A nanobody against a Liberibacter response regulator

The target was a two-component response regulator from Liberibacter, possibly a single domain of the protein. Its site was a largely hydrophobic surface formed by helices, a strand and adjoining loops.

Target sequence: MPRLLLIDPSNIIRKVGRKLFSDFGFIAFDFSNLYDARKFFIEEPLPDYIIIDESIEGVLEFIADVRKMPLGANVFIYYLLVEVDFEKMIAGAKAGANSFLLKPFNRETLKFAMKTIPQMQQL

Starting nanobody: EVQLVESGGGLVQPGRSLTLSCAASGFVFDLDIVGWYRQAPGKQRELVAAIFEKYTSYADSVKGRFTISRDNAKNSIYLQMNSLRPEDTALYYCAAISLVGGVKEYWGQGTQVTVSS

Predicted complex (target, then binder):
């Protein structure tokens, strides 16, 4: 089962995300901050997917750090935003994000945005 | 190589409508984010409207008056501007971002919109 890490300061977003990704068949982890996420990487292998909120202080450096880690190029990173914003999207992509998700998300928006992932093709 | 060319600007009276068009040329099927920016004299460039996948976003000052749309078959991006105000006077730029093969941003030359009595 693929491993997914959701990092967002909103308790509601983490609760919804954890439920949805678990239902899709991910082994889902969530954190409200980068300190706990970095601590996780000390003890655990890198996840297959990271979804990380753009508003978190130090997020771009965190993404760049993941890309510098062994096998860090294999992590698929979604940069999470509340609205379309060219400058934020460019910054996230340059730091190493592969694509974007908008919040609030639900089952249908996740299926569309992550449609190439086998788990997201389940009914 | 992607080139963006805007058209449809002009001088119009307050309360009237204009439609801006942006024609994208070259091998353009992988524009992931598209939008319109504007810059008034002496002001910073601001986002007017954007499309990412099924999502749209608008500046607060244009919500309810402007509508962005995209026609992939025509490689075109449109901005319908209704109820125009003098404050909408600006140079309007089409912009796009491609994520295929890395981050690439594309900008048009701009088309002038002037709203005046």
């Amino acid at each position: 089962m693929p491993r997914l890490l959701l990092i967002d300061p909103s308790n509601i977003i983490r609760k919804v995300g954890r439920k949805l990704f678990s239902d899709f068949g991910f082994i889902a982890f969530d954190f409200s901050n980068l300190y706990d996420a970095r601590k996780f990487f000390i003890e655990e292998p890198l996840p297959d997917y990271i979804i990380i909120d753009e508003s978190i202080e130090g997020v771009l450096e965190f993404i760049a750090d993941v890309r510098k880690m062994p096998l860090g190029a294999n992590v698929f990173i979604y940069y999470l935003l509340v609205e379309v914003d060219f400058e934020k999207m460019i910054a996230g992509a340059k730091a190493g994000a592969n694509s974007f998700l908008l919040k609030p998300f639900n089952r249908e928006t996740l299926k569309f945005a992550m449609k190439t992932i086998p788990q997201m093709q389940q009914l | 190589e992607v080139q963006l060319v805007e058209s449809g600007g002009g001088l119009v009276q307050p309360g009237r409508s204009l439609t801006l068009s942006c024609a994208a040329s070259g091998f353009v099927f992988d524009l992931d984010i598209v939008g319109w920016y504007r810059q008034a004299p002496g002001k910073q460039r601001e986002l007017v409207a954007a499309i990412f996948e099924k999502y749209t976003s608008y500046a607060d000052s244009v919500k309810g008056r402007f509508t962005i749309s995209r026609d992939n078959a025509k490689n075109s991006i449109y901005l319908q501007m209704n109820s125009l105000r003098p404050e909408d006077t600006a140079l309007y730029y089409c912009a796009a971002i491609s994520l295929v093969g890395g981050v690439k941003e594309y900008w048009g030359q701009g088309t002038q919109v002037t709203v005046s009595s």

All structures and outcomes here were computed, and none was tested at the bench. Numbering runs sequentially along each chain, without an antibody scheme. Each round made substitutions in the incumbent, the best nanobody so far.

Round 1 changed Phe52 to Leu in CDR2 and Leu99 to Trp in CDR3. Both original residues touched target Phe100, and Phe52 also met Val84 and Met89. The pair was predicted to diminish binding. No reliable complex emerged to show why.

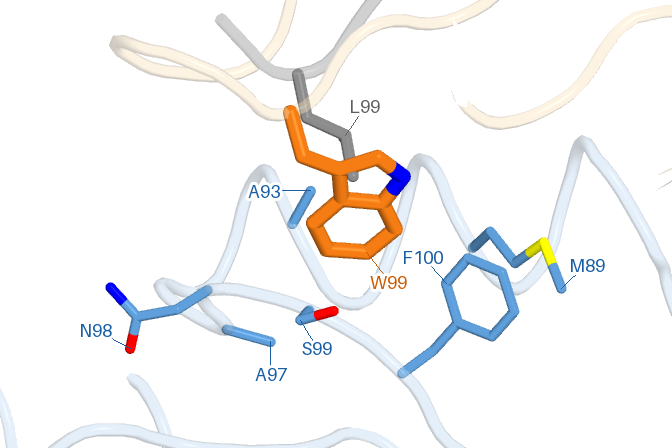
Leu99 to Trp near target Met89, Ala93 and Phe100, with the old side chain gray, the new one orange and target residues blue. In every panel, a dashed line is a polar contact in that particular model; a bond that most other predictions lack is treated as absent in the text.

Round 2 tried Val34 to Ile in CDR1 and Leu99 to Thr. Val34 grazed target Phe86, while Leu99 rested on target Phe100. Predicted binding diminished, and the starting design stayed. The pose was uncertain, though threonine may have offered too little hydrophobic surface.

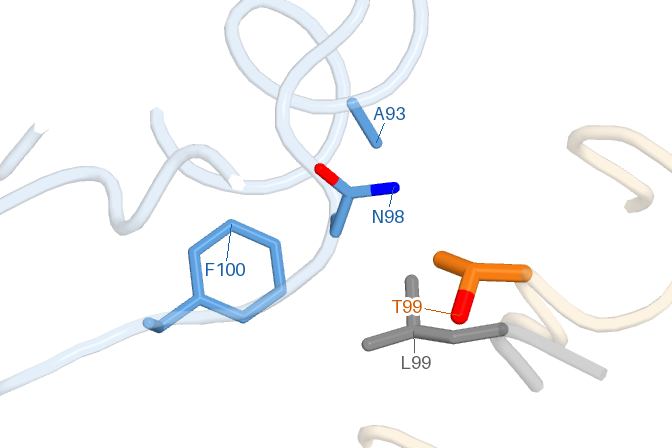
Leu99 to Thr near target Ala93, Asn98 and Phe100.

Round 3 combined Ser57 to Gln, Ile97 to Leu and Leu99 to Phe. On the target, Ser57 touched Val84, Ile97 touched Phe86 and Ile90, and Leu99 touched Phe100. This was predicted to boost binding and became the incumbent. Gln57 reached target Glu83 and hydrogen-bonded to the Val84 backbone, while Leu97 added target Met89 and Phe99 added Ala93. Fuller coverage of the helix and loop probably helped, although no substitution was isolated.

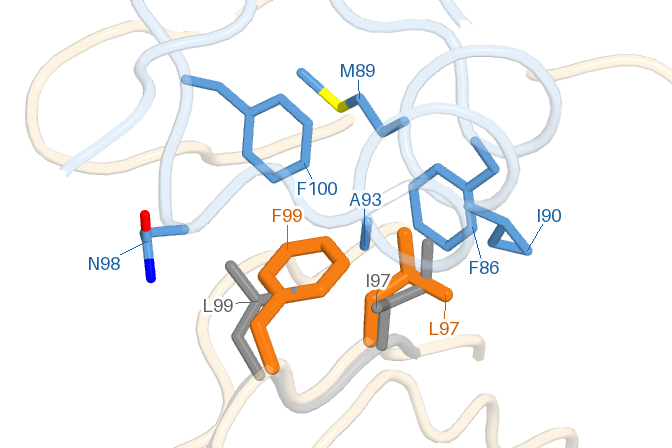
Ile97 to Leu and Leu99 to Phe near target Phe86, Met89, Ile90, Ala93 and Phe100.

Round 4 changed Tyr55 to Val and Ala95 to Leu. The tyrosine lay against target Leu102 and Thr109, the alanine against Phe86. The result was a predicted drop in binding. Leu95 found no new partner and Val55 lost Thr109, suggesting that valine was too short to span that patch.

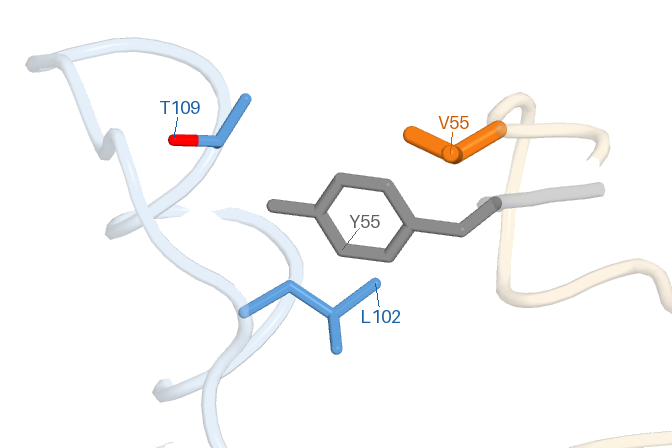
Tyr55 to Val near target Leu102 and Thr109.

In round 5 came Ile33 to Val and Leu97 to Trp. Both old residues contacted target Phe86 and Met89, with Leu97 also meeting Ile90. Binding was predicted to diminish. Both positions lost Met89 and the nanobody shifted, perhaps to accommodate the bulky indole.

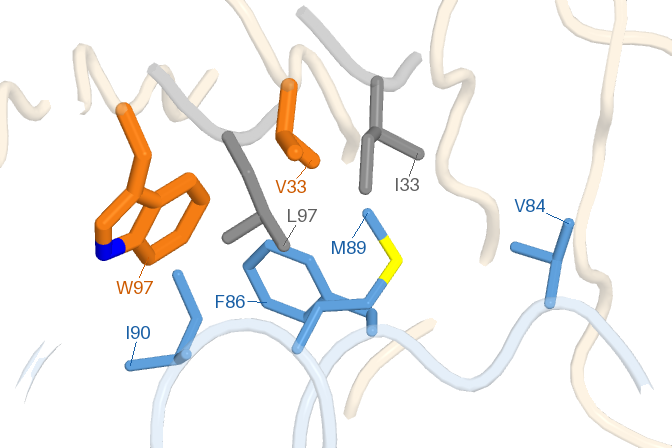
Leu97 to Trp and Ile33 to Val near target Val84, Phe86, Met89 and Ile90.

Round 6 paired Lys54 to Glu with Gln57 to Ser. Lys54 lay along target Thr109 and Phe112, and Gln57 held target Glu83 and Val84. These changes were predicted to diminish binding. Contacts with Thr109 and Glu83 disappeared, as did the backbone hydrogen bond, which serine was presumably too short to make.

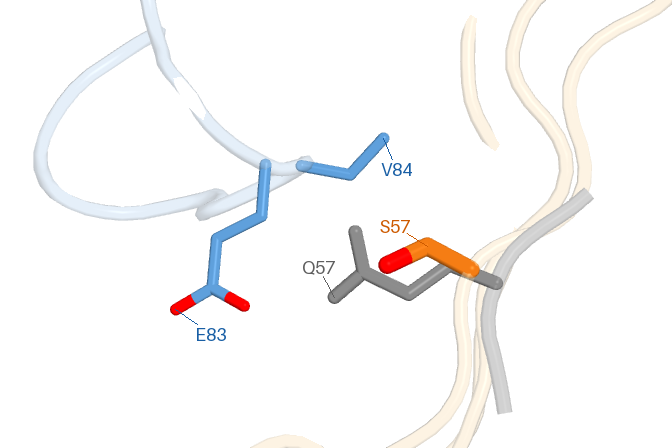
Gln57 to Ser near target Glu83 and Val84.

Round 7 tried Lys54 to Ser and Tyr55 to Phe, where the old residues shared target Thr109 and touched Phe112 and Leu102, respectively. Predicted binding was essentially unchanged, so the incumbent stayed. Both positions let go of Thr109 but kept their hydrophobic partners, which apparently mattered more.

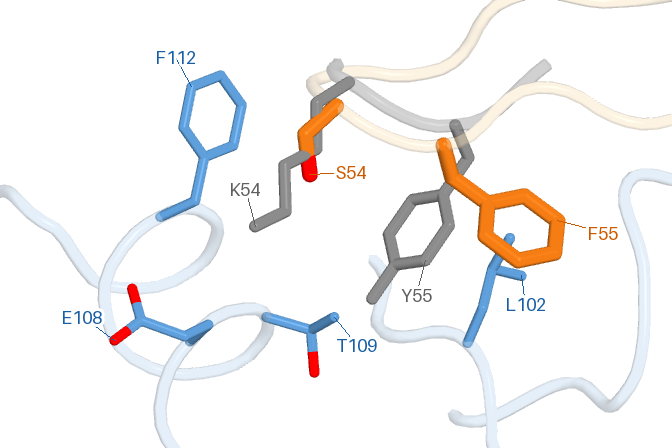
Tyr55 to Phe and Lys54 to Ser near target Leu102, Thr109 and Phe112.

Round 8 brought Ile33 to Met, Tyr55 to Phe and Val103 to Leu. On the target, Ile33 met Phe86 and Met89, Tyr55 met Leu102 and Thr109, and Val103 met Ile90, Ala93 and Lys94. Predicted binding diminished sharply, and the nanobody could not be placed reliably. Since Phe55 had been tolerated in round 7, the longer side chains at 33 and 103 were likelier causes.

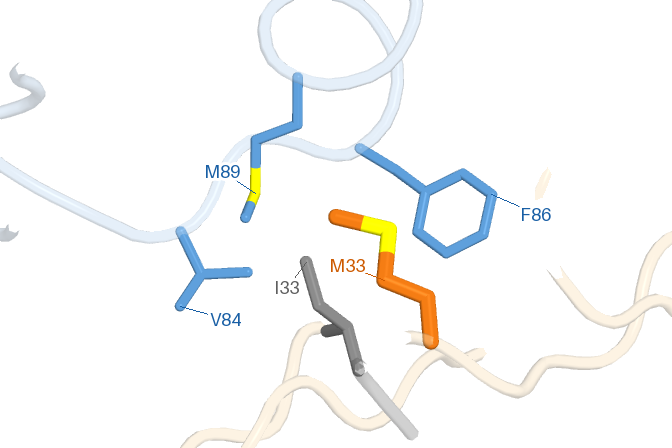
Ile33 to Met near target Val84, Phe86 and Met89.

Round 9 changed Ile33 to Ala and Lys54 to Pro. Ile33 sat against target Phe86 and Met89, and Lys54 against target Thr109 and Phe112. The pair was predicted to boost binding greatly and was carried forward. Ala33 kept only Phe86, while Pro54 added target Ala113. Elsewhere, binder Phe99 reached target Met89, and binder Tyr55 hydrogen-bonded to the target Leu102 backbone. Proline may have stiffened CDR2 and alanine allowed closer seating, but their contributions could not be separated.

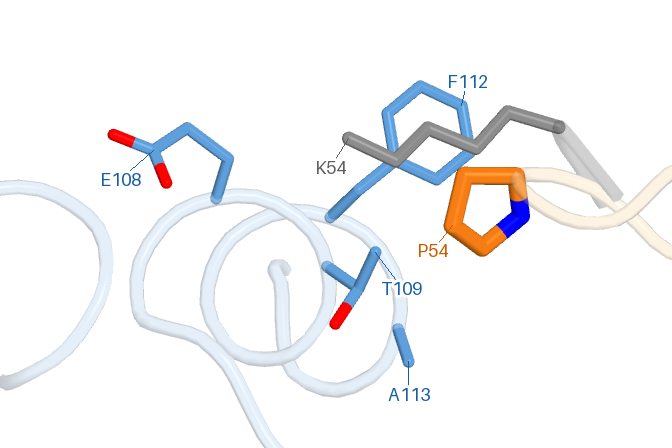
Lys54 to Pro near target Thr109, Phe112 and Ala113.

Round 10 introduced Val28 to Leu, Val34 to Leu and Val103 to Tyr. Val28 had no lasting contact, Val34 brushed target Phe86, and Val103 met target Ile90, Ala93 and Lys94. Together they were predicted to diminish binding. The partners stayed the same, so the contacts did not explain the loss.

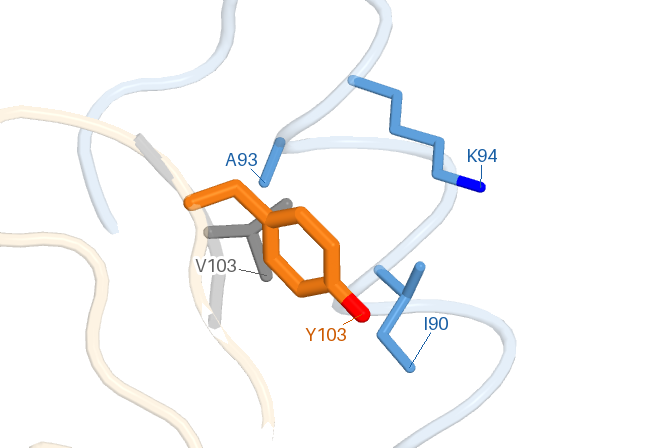
Val103 to Tyr near target Ile90, Ala93 and Lys94.

Round 11 changed Val100 to Gly and Gly101 to Arg, at CDR3 positions without a stable hold on the target. Predicted binding stayed about level, and neither was kept. The new residues did not engage the target either, and a salt bridge from binder Arg45 to target Glu87 brought no evident net gain.

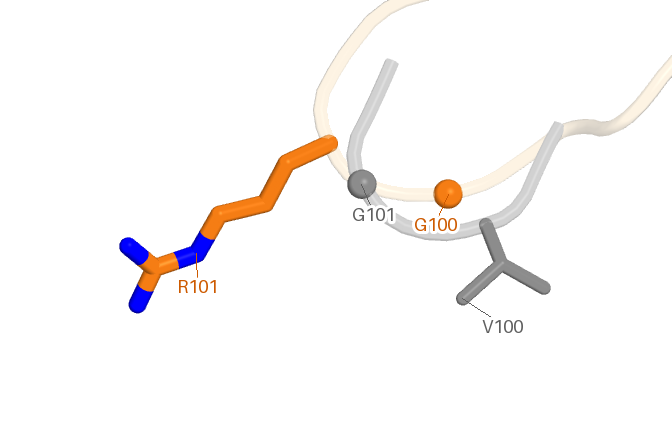
Val100 to Gly and Gly101 to Arg, with no target residue close enough to draw.

Round 12 tried Val34 to Tyr and Ala50 to Gln. Val34 skimmed target Phe86, and Ala50 touched target Val84. Binding was predicted to diminish steeply. Although Gln50 added Phe86, binder Tyr55 and Gln57 lost their hydrogen bonds to the target backbone, with Gln57 bonding to target Glu83 instead. The extra bulk may have unseated CDR2.

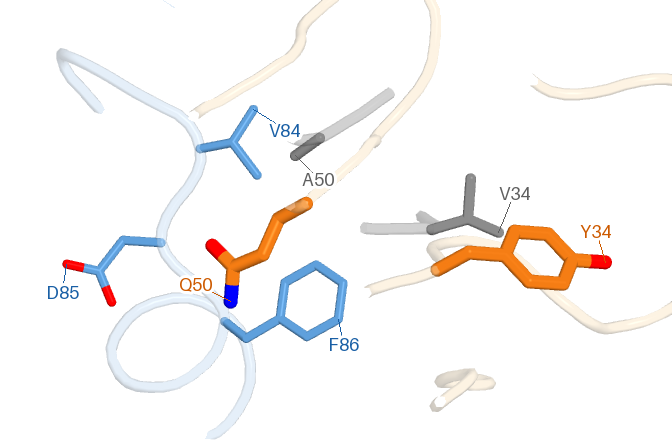
Ala50 to Gln and Val34 to Tyr near target Val84, Asp85 and Phe86.

Round 13 combined Phe52 to Met, Ala95 to Arg and Leu97 to Tyr. On the target, Phe52 touched Met89 and Phe100, Ala95 touched Phe86, and Leu97 touched Phe86, Met89 and Ile90. The set was predicted to diminish binding. The nanobody moved, and Met52 gained Phe86 and Ile90, but Tyr97 lost Met89. Arg95 ended up near target Lys94, where the like charges probably repelled.

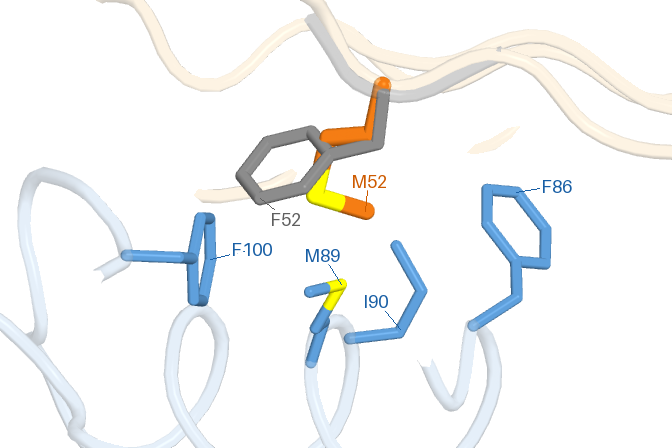
Phe52 to Met near target Phe86, Met89, Ile90 and Phe100, with the old binder laid onto the new pose.

Round 14 took Phe52 to Met, Gln57 to Ser and Leu97 to Glu. The old residues covered target Met89 and Phe100, the Val84 loop, and the Phe86 helix, respectively. Predicted binding diminished greatly, with no dependable pose. Burying a carboxylate among hydrophobic residues was one plausible cost.

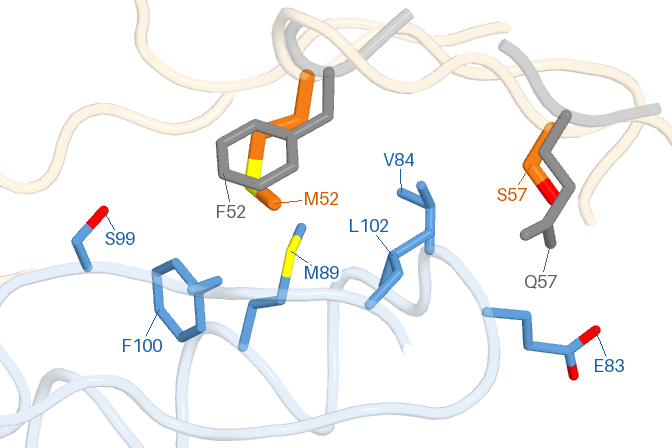
Phe52 to Met and Gln57 to Ser near target Glu83, Val84, Met89 and Phe100.

Round 15 changed Tyr55 to His, Leu97 to Asp and Phe99 to Ser. Tyr55 held target Leu102 and Thr109, while the other two covered target Phe86, Met89, Ile90, Ala93 and Phe100. This was predicted to diminish binding severely. His55 still touched Leu102 but lost the hydrogen bond and Thr109, Asp97 made only glancing contacts, and Ser99 disengaged. Small polar residues had apparently dismantled the hydrophobic center.

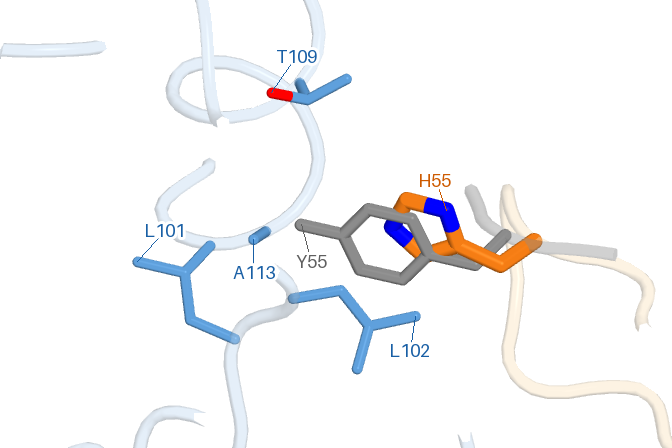
Tyr55 to His near target Leu101, Leu102, Thr109 and Ala113.

Round 16 paired Pro54 to Asp with Phe99 to Leu. Pro54 rested on target Thr109, Phe112 and Ala113, and Phe99 on target Met89, Ala93 and Phe100. A large fall in binding was predicted. Asp54 lost steady contact, Leu99 kept only Phe100, and binder Tyr55 lost its hydrogen bond. A charged aspartate probably suited proline's mostly nonpolar patch poorly.

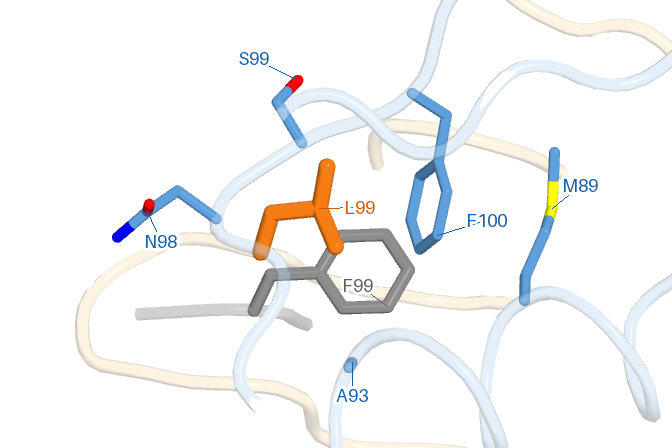
Phe99 to Leu near target Met89, Ala93 and Phe100.

Round 17 returned Leu97 to Ile and Phe99 to Leu, at positions spanning the target's Phe86 helix and Phe100. Predicted binding diminished. Ile97 kept the same partners, whereas Leu99 lost target Met89 and Ala93, and binder Tyr55 again lost its hydrogen bond. This suggested that the aromatic ring's reach mattered, and the milder loss than in round 16 pointed to an added cost from Asp54 there.

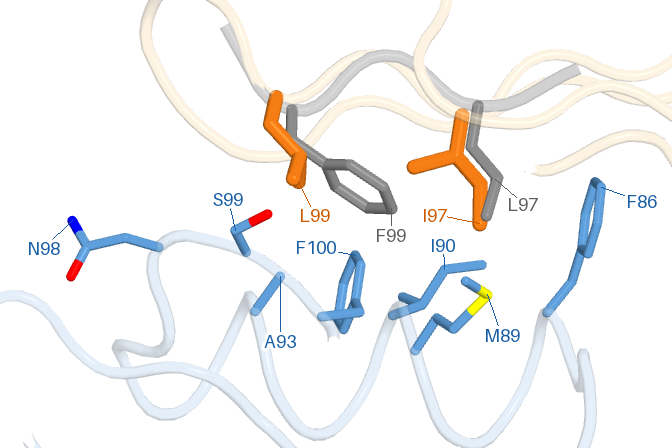
Leu97 to Ile and Phe99 to Leu near target Phe86, Met89, Ile90, Ala93 and Phe100.

The best design came from round 9 and carried Ile33 to Ala, Lys54 to Pro, Ser57 to Gln, Ile97 to Leu and Leu99 to Phe. It was predicted to bind far better than the start, with moderate confidence in the interface.

Final nanobody: EVQLVESGGGLVQPGRSLTLSCAASGFVFDLDAVGWYRQAPGKQRELVAAIFEPYTQYADSVKGRFTISRDNAKNSIYLQMNSLRPEDTALYYCAALSFVGGVKEYWGQGTQVTVSS

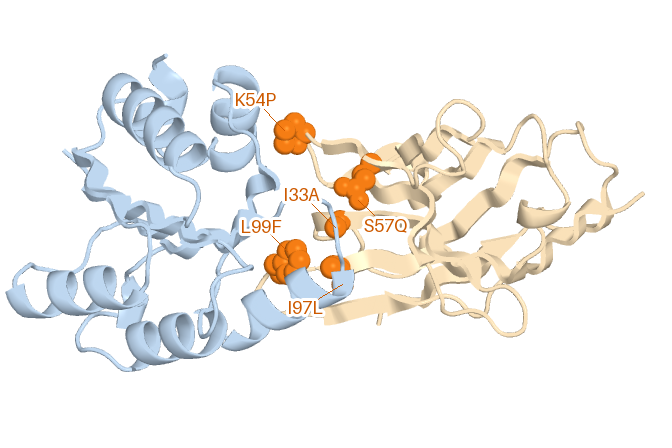
The final complex, with the target pale blue, the binder pale orange and side chains that differ from the start as orange spheres.

Overall, the predictions favored a fitted hydrophobic center, with binder Phe52, Leu97, Phe99 and Val103 covering target Phe86, Met89, Ile90, Ala93 and Phe100, and small alanines at binder positions 33, 50 and 95. At the edges they favored binder Pro54 against the target's Phe112 helix, and Tyr55 and Gln57 reaching the backbone of target Leu102 and Val84. Because substitutions always came in groups, each preference remained an inference. The designs that fared worse argued against extra bulk at binder positions 33, 34, 50, 95 and 103, large aromatics or acids at 97, acids at 54, and smaller side chains at 99.